The target is the phage gp6-like head-tail connector protein from Mycobacteriaceae.

Target sequence: MPDLDAAAVERYTQGRLHRDDLETLRLLAHGVAAARRFCGWHVSPVIEADEVTLDGPGGRLLTLPTLRLDELTQITEDGTDLVLADLEVSGKGMVRKRSGACWTARFSGLVVKMTHGYDNADDFNAAVLSLIDRASYAPSGGRARVIGPFQYDIEKAAGGWTDQERAWLAPFRLERSA

Starting minibinder sequence: SSEQFSDSKSGNIVFVYKEGKIIVLIIVLLSDEVVEFDLRDGTEGFKEFIEENRDEMSKKVIDKLNEAIKEAESQ

Computed backbone of the complex, before any changes:
């Protein structure tokens, strides 16, 4: 299964961006971050035993921050570990109590441990690679050899996401309309 | 060469190595802000970053970052 890594950047750019160059690694990190920001979650790769703290929704439906849930391994509600067999779980990250009871409404009232993400996200990877390639031609790309945080806005350097890149990302985007 | 480590609390960390030695860390925060530390220039700023952001990172990630500090300081 192909991963989005520095080798993929090198292949995509036909060697113009070398996999061992620090600038290639910087572009990759920024590009992945920008695509994840657009989508609202990490998307890829699969993360095992990912622990997240969530505000309770207060109603019957809990929506986890994922579109690809492989396994819900633990959920704690207001400090009480729930029995997983009492839950109805969707592969798209939706969870209900089989009893029909509501979830807590408390802020940070839920702690969830899950395995989730895509092990193959070709269109997500294509959007990241496309952005990286375009951004790499910008003359104002930051090269930080300073101690401390380095500022760089890959979306600005690339001139924003294109319509095609947004179309590639759209299937992976979390939809929180409320 | 490089190595990645991630979780949803802490984001993503890229460890950059040259000749078996760690040289750069690239950290992607939950806000998707990217922070870079060139450890060849010293570790003080990185230590300050860890302390300022401890509550926003998992123990697993903090342990990895502390290992990187120890490794860099022994080089």
């Amino acid at each position: 299964m192909p991963d989005l890594d520095a080798a993929a950047v090198e292949r995509y750019t036909q060697g113009r961006l070398h996999r061992d160059d620090l600038e290639t690694l910087r572009l990759l990190a920024h590009g992945v971050a920008a695509a994840r920001r657009f989508c609202g979650w990490h998307v890829s790769p699969v993360i095992e035993a990912d622990e997240v703290t969530l505000d309770g929704p207060g109603g019957r439906l809990l929506t986890l921050p994922t579109l690809r849930l492989d396994e819900l391994t633990q959920i704690t509600e207001d400090g009480t570990d729930l029995v997983l067999a009492d839950l109805e779980v969707s592969g798209k990250g939706m969870v209900r109590k089989r009893s029909g009871a509501c979830w807590t409404a408390r802020f940070s009232g839920l702690v969830v441990k899950m395995t989730h993400g895509y092990d193959n996200a070709d269109d997500f990877n294509a959007a990241v690679l496309s952005l990286i390639d375009r951004a790499s031609y910008a003359p104002s790309g930051g090269r930080a050899r300073v101690i401390g945080p380095f500022q760089y806005d890959i979306e600005k350097a690339a001139g924003g996401w294109t319509d095609q890149e947004r179309a590639w990302l759209a299937p992976f985007r979390l939809e929180r309309s409320a | 060469s490089s190595e990645q480590f991630s979780d949803s609390k802490s984001g993503n960390i890229v460890f950059v190595y040259k000749e078996g030695k760690i040289i750069v860390l690239i950290i992607v925060l939950l806000s998707d802000e990217v922070v870079e530390f060139d450890l060849r220039d010293g570790t003080e700023g990185f230590k300050e970053f860890i302390e300022e952001n401890r509550d926003e990172m998992s123990k697993k990630v903090i342990d990895k970052l502390n290992e990187a500090i120890k490794e860099a300081e022994s080089q």

All structures and outcomes here are computed predictions, and none has been measured.

## Mutant 1

With threonine in place of binder Val16 and tyrosine in place of Glu36, the modelled interaction gets weaker. Val16 originally rests against target Leu22 and Leu25, and Glu36 forms a salt bridge with target Arg26. The mutant cannot be placed reliably, perhaps because it gives up both nonpolar surface and a charge pair.

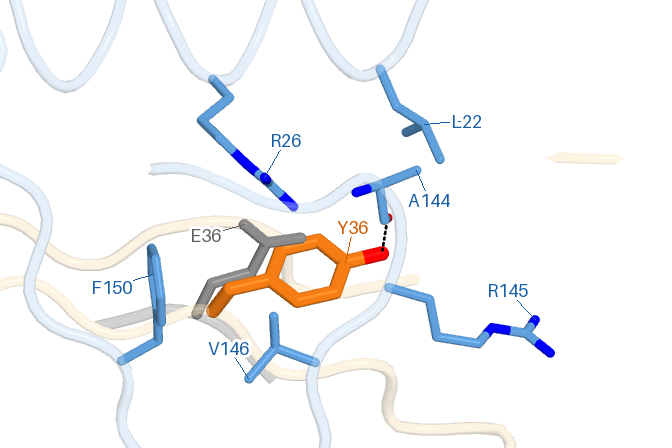
Tyrosine in place of binder Glu36 near target Arg26, with the old side chain gray, the new one orange and target residues blue. The close-ups each come from a single predicted structure, whose polar contacts are dashed; some don't hold up in repeat predictions, and the text doesn't count them.

## Mutant 2

Tryptophan in place of binder Ser8 and tyrosine in place of Asp32 make the modelled interaction much weaker. In the baseline, Ser8 hydrogen-bonds to target Asp50 and Asp32 lies against target Arg37. No dependable complex emerges, so the large rings may fit these polar sites poorly.

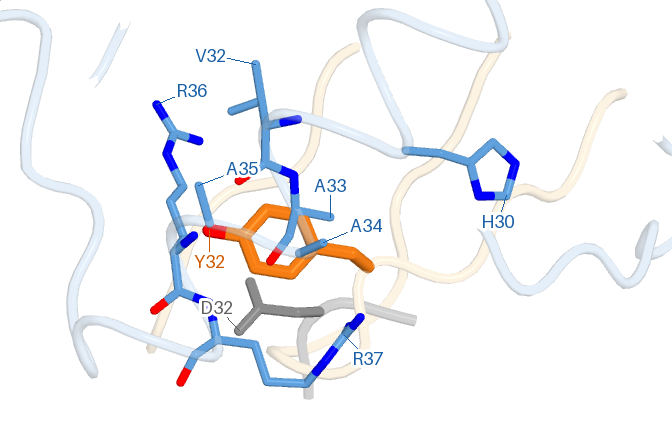
Tyrosine in place of binder Asp32, overlaid on the baseline pose near target Ala33 and Arg37.

## Mutant 3

Tryptophan in place of Val28, on the binder's third strand, makes the modelled interaction much stronger and sets a new baseline. Valine only grazes the target helix, whereas tryptophan covers target Leu28, Ala29 and Val32 and hydrogen-bonds to the Ala29 backbone. The binder also shifts, its Ser8 trading target Asp50 for a backbone hydrogen bond with target Glu48. Both added burial and repositioning may contribute.

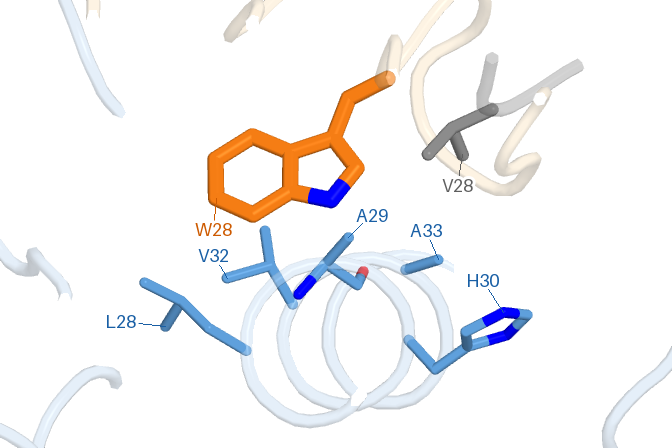
Tryptophan in place of binder Val28, beside target Leu28, Ala29 and Val32.

## Mutant 4

Arginine in place of binder Tyr17, with tyrosine in place of Glu36, leaves the modelled interaction far weaker. No reliable arrangement is found. A charge probably suits Tyr17's partners, target Leu22 and Leu25, poorly, and tyrosine cannot reproduce the salt bridge to target Arg26.

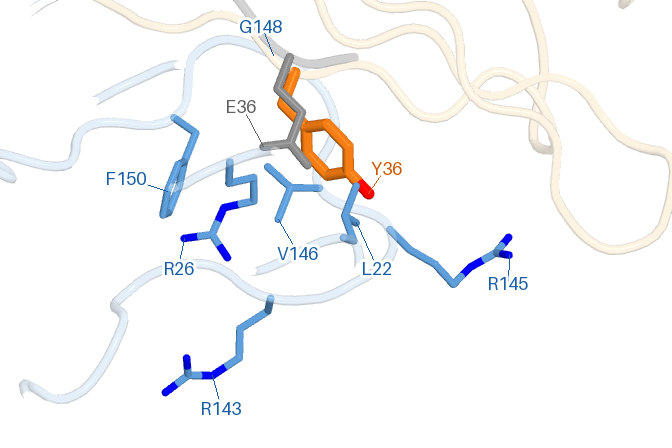
Tyrosine in place of binder Glu36, near target Arg26 and Arg145.

## Mutant 5

The binder takes leucine in place of Lys9 and tyrosines in place of Ser31 and Asp38, and the modelled interaction gets much weaker. As the binder shifts, residue 31 leaves target His42 for Arg36, Gly40 and Trp41. Tyr38 hydrogen-bonds to target Arg26, while Leu9 finds no lasting partner. The new contacts apparently fail to compensate for the displacement.

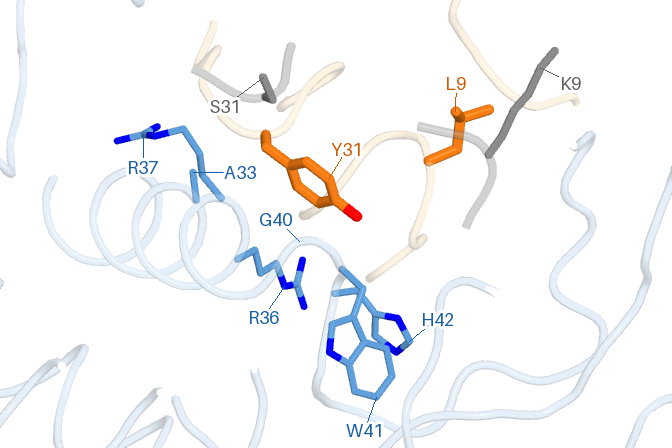
Tyrosine and leucine in place of binder Ser31 and Lys9, with target Arg36 and Trp41 and the old binder overlaid on the new pose.

## Mutant 6

Threonine in place of binder Ser10, arginine in place of Tyr17 and alanine in place of Ser31 greatly weaken the modelled interaction. The binder docks differently. Arg17 loses the tyrosine's contact with target Leu22 and Leu25, Ala31 leaves target His42, and Thr10 has no consistent partner. Lost hydrophobic packing is one plausible cause.

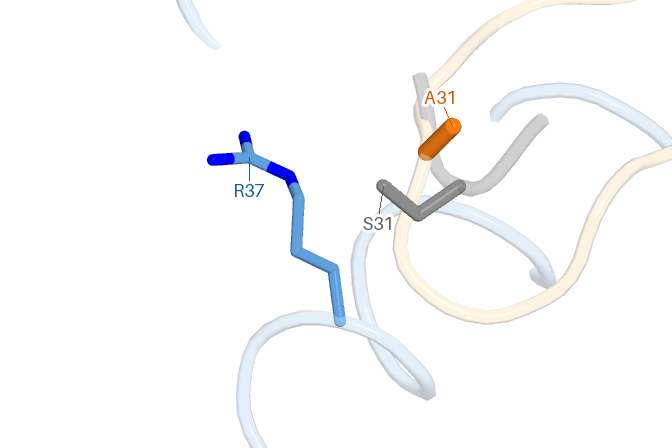
Alanine in place of binder Ser31 near target Arg37, with the old binder overlaid on the new pose.

## Mutant 7

With leucine in place of Asp41, in a binder loop, the modelled interaction becomes much weaker. Aspartate makes no persistent contact, whereas leucine reaches target Val146 and Ile147, and binder Val35 and Phe37 gain partners nearby. These added contacts do not explain the decline.

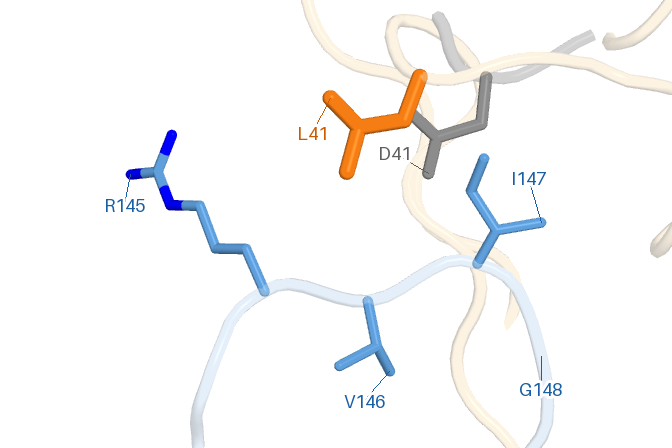
Leucine in place of binder Asp41, beside target Val146 and Ile147.

## Mutant 8

Leucine in place of binder Ser8 and tryptophan in place of Ser31 sharply weaken the modelled interaction. In the baseline these loop serines meet target Glu48, backbone to backbone, and target His42, respectively. The mutant's placement is uncertain, and bulk in either loop may be responsible.

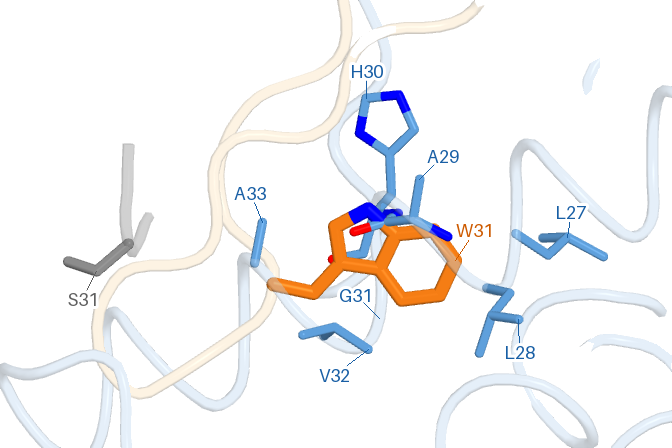
Tryptophan in place of binder Ser31, overlaid on the baseline pose with target Leu27 through Ala33.

## Mutant 9

Tyrosine in place of binder Lys9, paired with tryptophan in place of Ser31, yields a far weaker modelled interaction. Residue 31 moves from target His42 to Gly40, and Tyr9 only brushes the target, as lysine does. The binder shifts and loses its backbone bond to target Glu48 and its contact with target Asp5, which may account for the cost.

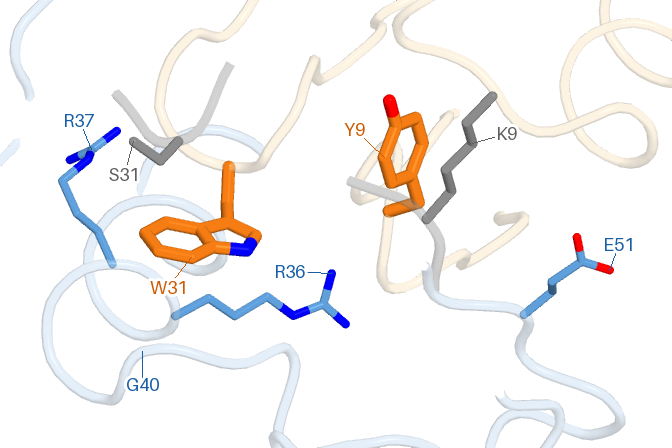
Tryptophan and tyrosine in place of binder Ser31 and Lys9, with target Gly40 and Glu51 and the old binder overlaid on the new pose.

## Mutant 10

Given leucine in place of binder Ser10, glutamate in place of Gly11 and histidine in place of Val34, the modelled interaction gets much weaker. In the baseline, Ser10 skims target Ile47, the Gly11 backbone hydrogen-bonds to target Arg36, and Val34 sits against target Ala29 and His30. Larger side chains may crowd these sites, but no trustworthy structure confirms this.

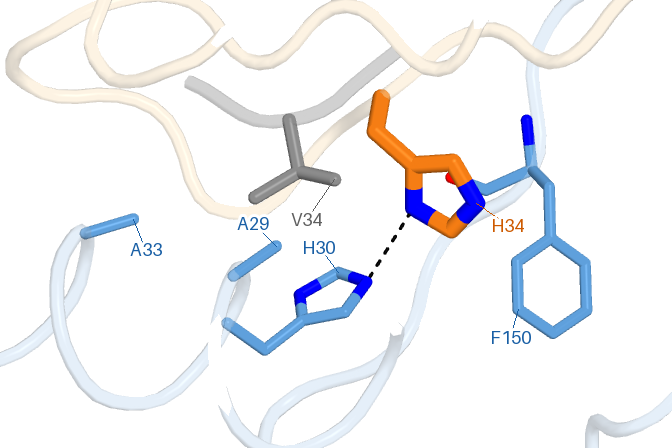
Histidine in place of binder Val34, near target Ala29 and His30.

## Mutant 11

Proline in place of binder Ser31 is enough to make the modelled interaction much weaker. Both residues lie against target His42, so the contacts offer no explanation. Proline restricts the backbone and removes its amide hydrogen, which this loop may not tolerate.

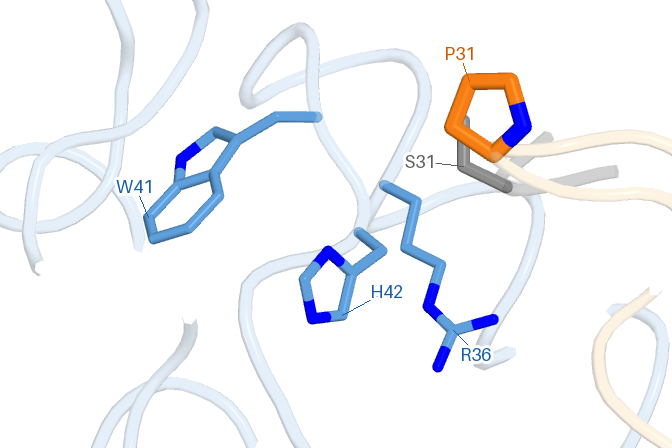
Proline in place of binder Ser31, beside target Trp41 and His42.

## Mutant 12

With tyrosine in place of Gln4, on the binder's first strand, the modelled interaction weakens. Glutamine rests on target Asp5, while tyrosine only skims target Asp3 and Leu4. The binder shifts and its Ile26 loses target Leu25 and Arg26, suggesting that the ring disturbs packing elsewhere.

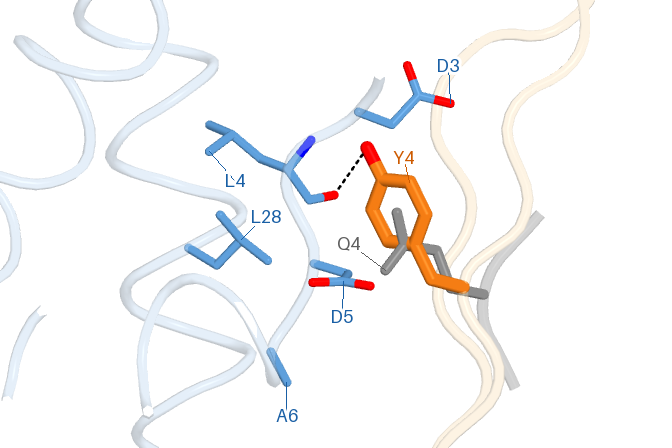
Tyrosine in place of binder Gln4, near target Asp3, Leu4 and Asp5.

## Mutant 13

Asparagine in place of binder Asp32 and leucine in place of Val35 strengthen the modelled interaction, and both enter the baseline. Asn32 preserves the contacts with target Arg37, while the longer Leu35 newly reaches target Pro149. After a shift, the binder's own Leu25 takes over from Ile26 against target Leu25 and Arg26, and binder Trp28 leaves target Val32. Neither mutation can be credited alone.

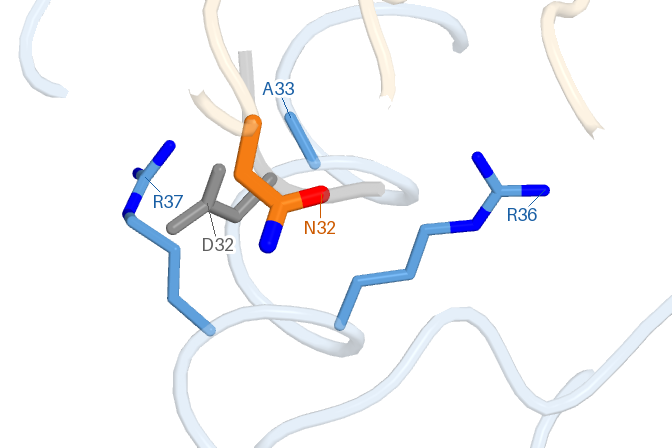
Asparagine in place of binder Asp32, beside target Ala33, Arg36 and Arg37.

## Mutant 14

The binder receives valine in place of Ser2, proline in place of Ser8 and leucine in place of Phe15. The modelled interaction gets stronger, and all three are carried forward. Val2 settles onto target Leu25, which serine hardly reaches. Pro8 keeps the backbone bond to target Glu48 and adds packing there, while Leu15 retains target Leu25 and Ala29 but releases Leu28. Together they may give a closer nonpolar fit.

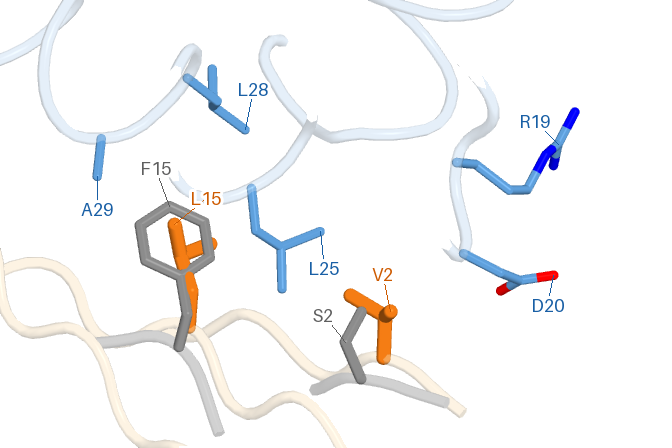
Leucine and valine in place of binder Phe15 and Ser2, near target Leu25 and Ala29.

## Mutant 15

Aspartate in place of binder Glu36 makes the modelled interaction far weaker. The salt bridge to target Arg26 survives, although binder Pro8 loses its packing against target Glu48. The contacts scarcely explain so large an effect; the shorter side chain may constrain how the binder sits.

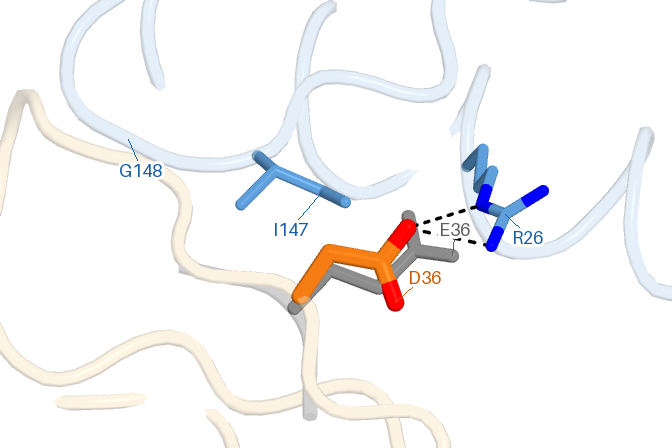
Aspartate in place of binder Glu36, beside target Arg26.

## Mutant 16

With valine in place of binder Trp28 and serine in place of Val61, the modelled interaction grows stronger, giving a new baseline. Trp28 no longer has a stable target partner, and the restored valine meets target Ala29. The binder shifts, bringing its Val24 and Ile26 onto target Leu22 and Leu25, respectively, while its Gly11 releases target Arg36. Tryptophan's benefit may depend on the earlier pose, though Ser61, on a helix with no persistent target contact, could also contribute.

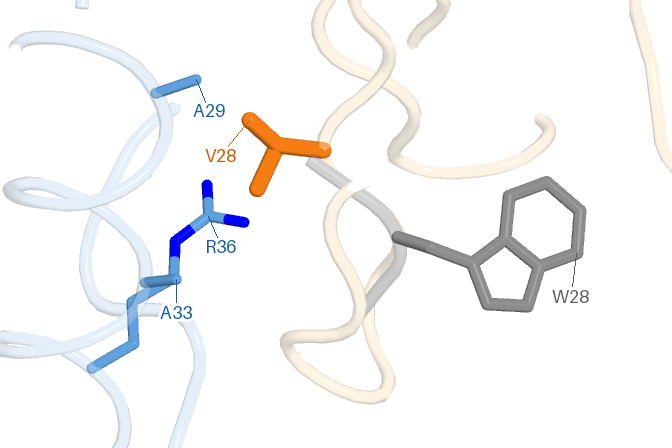
Valine in place of binder Trp28, near target Ala29 and Ala33.

## Mutant 17

Methionine in place of binder Leu15, tryptophan in place of Leu30 and leucine in place of Val34 leave the modelled interaction much weaker. Met15 adds target Leu28 and Leu34 adds target Phe150, but Trp30 keeps target Ile47 while losing His42. That loss or the added bulk could be responsible.

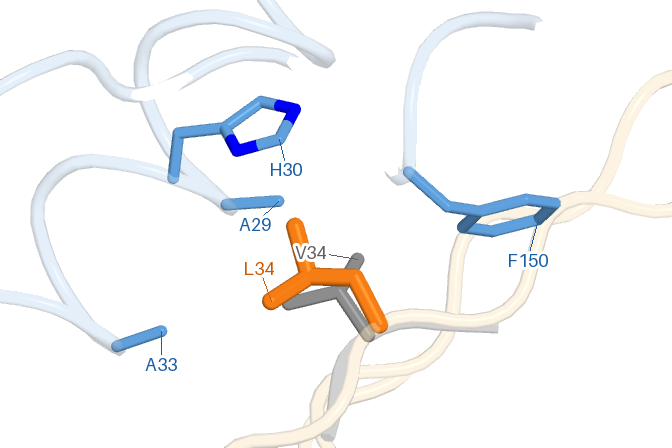
Leucine in place of binder Val34, near target Ala29, His30 and Phe150.

## Resulting design

Mutant 16 is the best design, with a far stronger modelled interaction than the starting binder. It differs from the start by carrying Val2, Pro8, Leu15, Asn32, Leu35 and Ser61.

Final sequence: SVEQFSDPKSGNIVLVYKEGKIIVLIIVLLSNEVLEFDLRDGTEGFKEFIEENRDEMSKKSIDKLNEAIKEAESQ

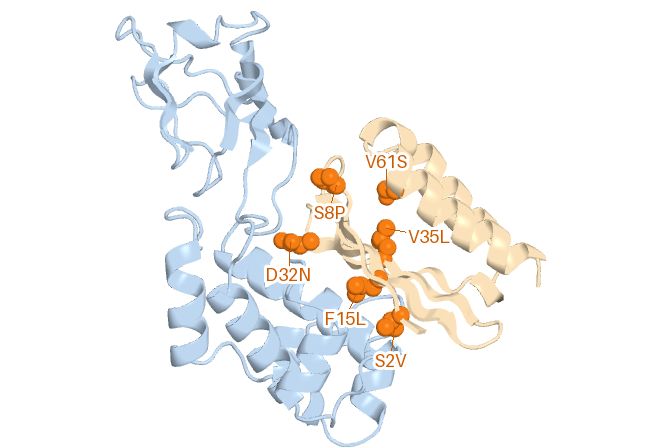
The final complex, with the target pale blue, the binder pale orange and side chains that differ from the start as orange spheres.

The predictions favor a hydrophobic sheet face against the target helix bearing Leu22, Leu25, Ala29 and His30. The binder supplies this through Tyr17 and the aliphatic Val2, Leu15, Val24, Ile26, Val28 and Val34. Around that face, the favored design has glutamate at binder position 36 for target Arg26, Gln4 against target Asp5, Pro8 backbone-bonded to target Glu48, Leu30 on target His42 and Ile47, and Asn32 against target Arg37.

The predictions disfavor shortening binder Glu36 to aspartate, and likewise tyrosine at position 4, proline at 31 or leucine at 41. Arginine at 17 and aromatic residues at 31 also fare poorly, though only tested alongside other mutations. Added bulk is favored at position 28 in a pose where it covers the target helix, but extra contacts alone do not ensure stronger predicted binding.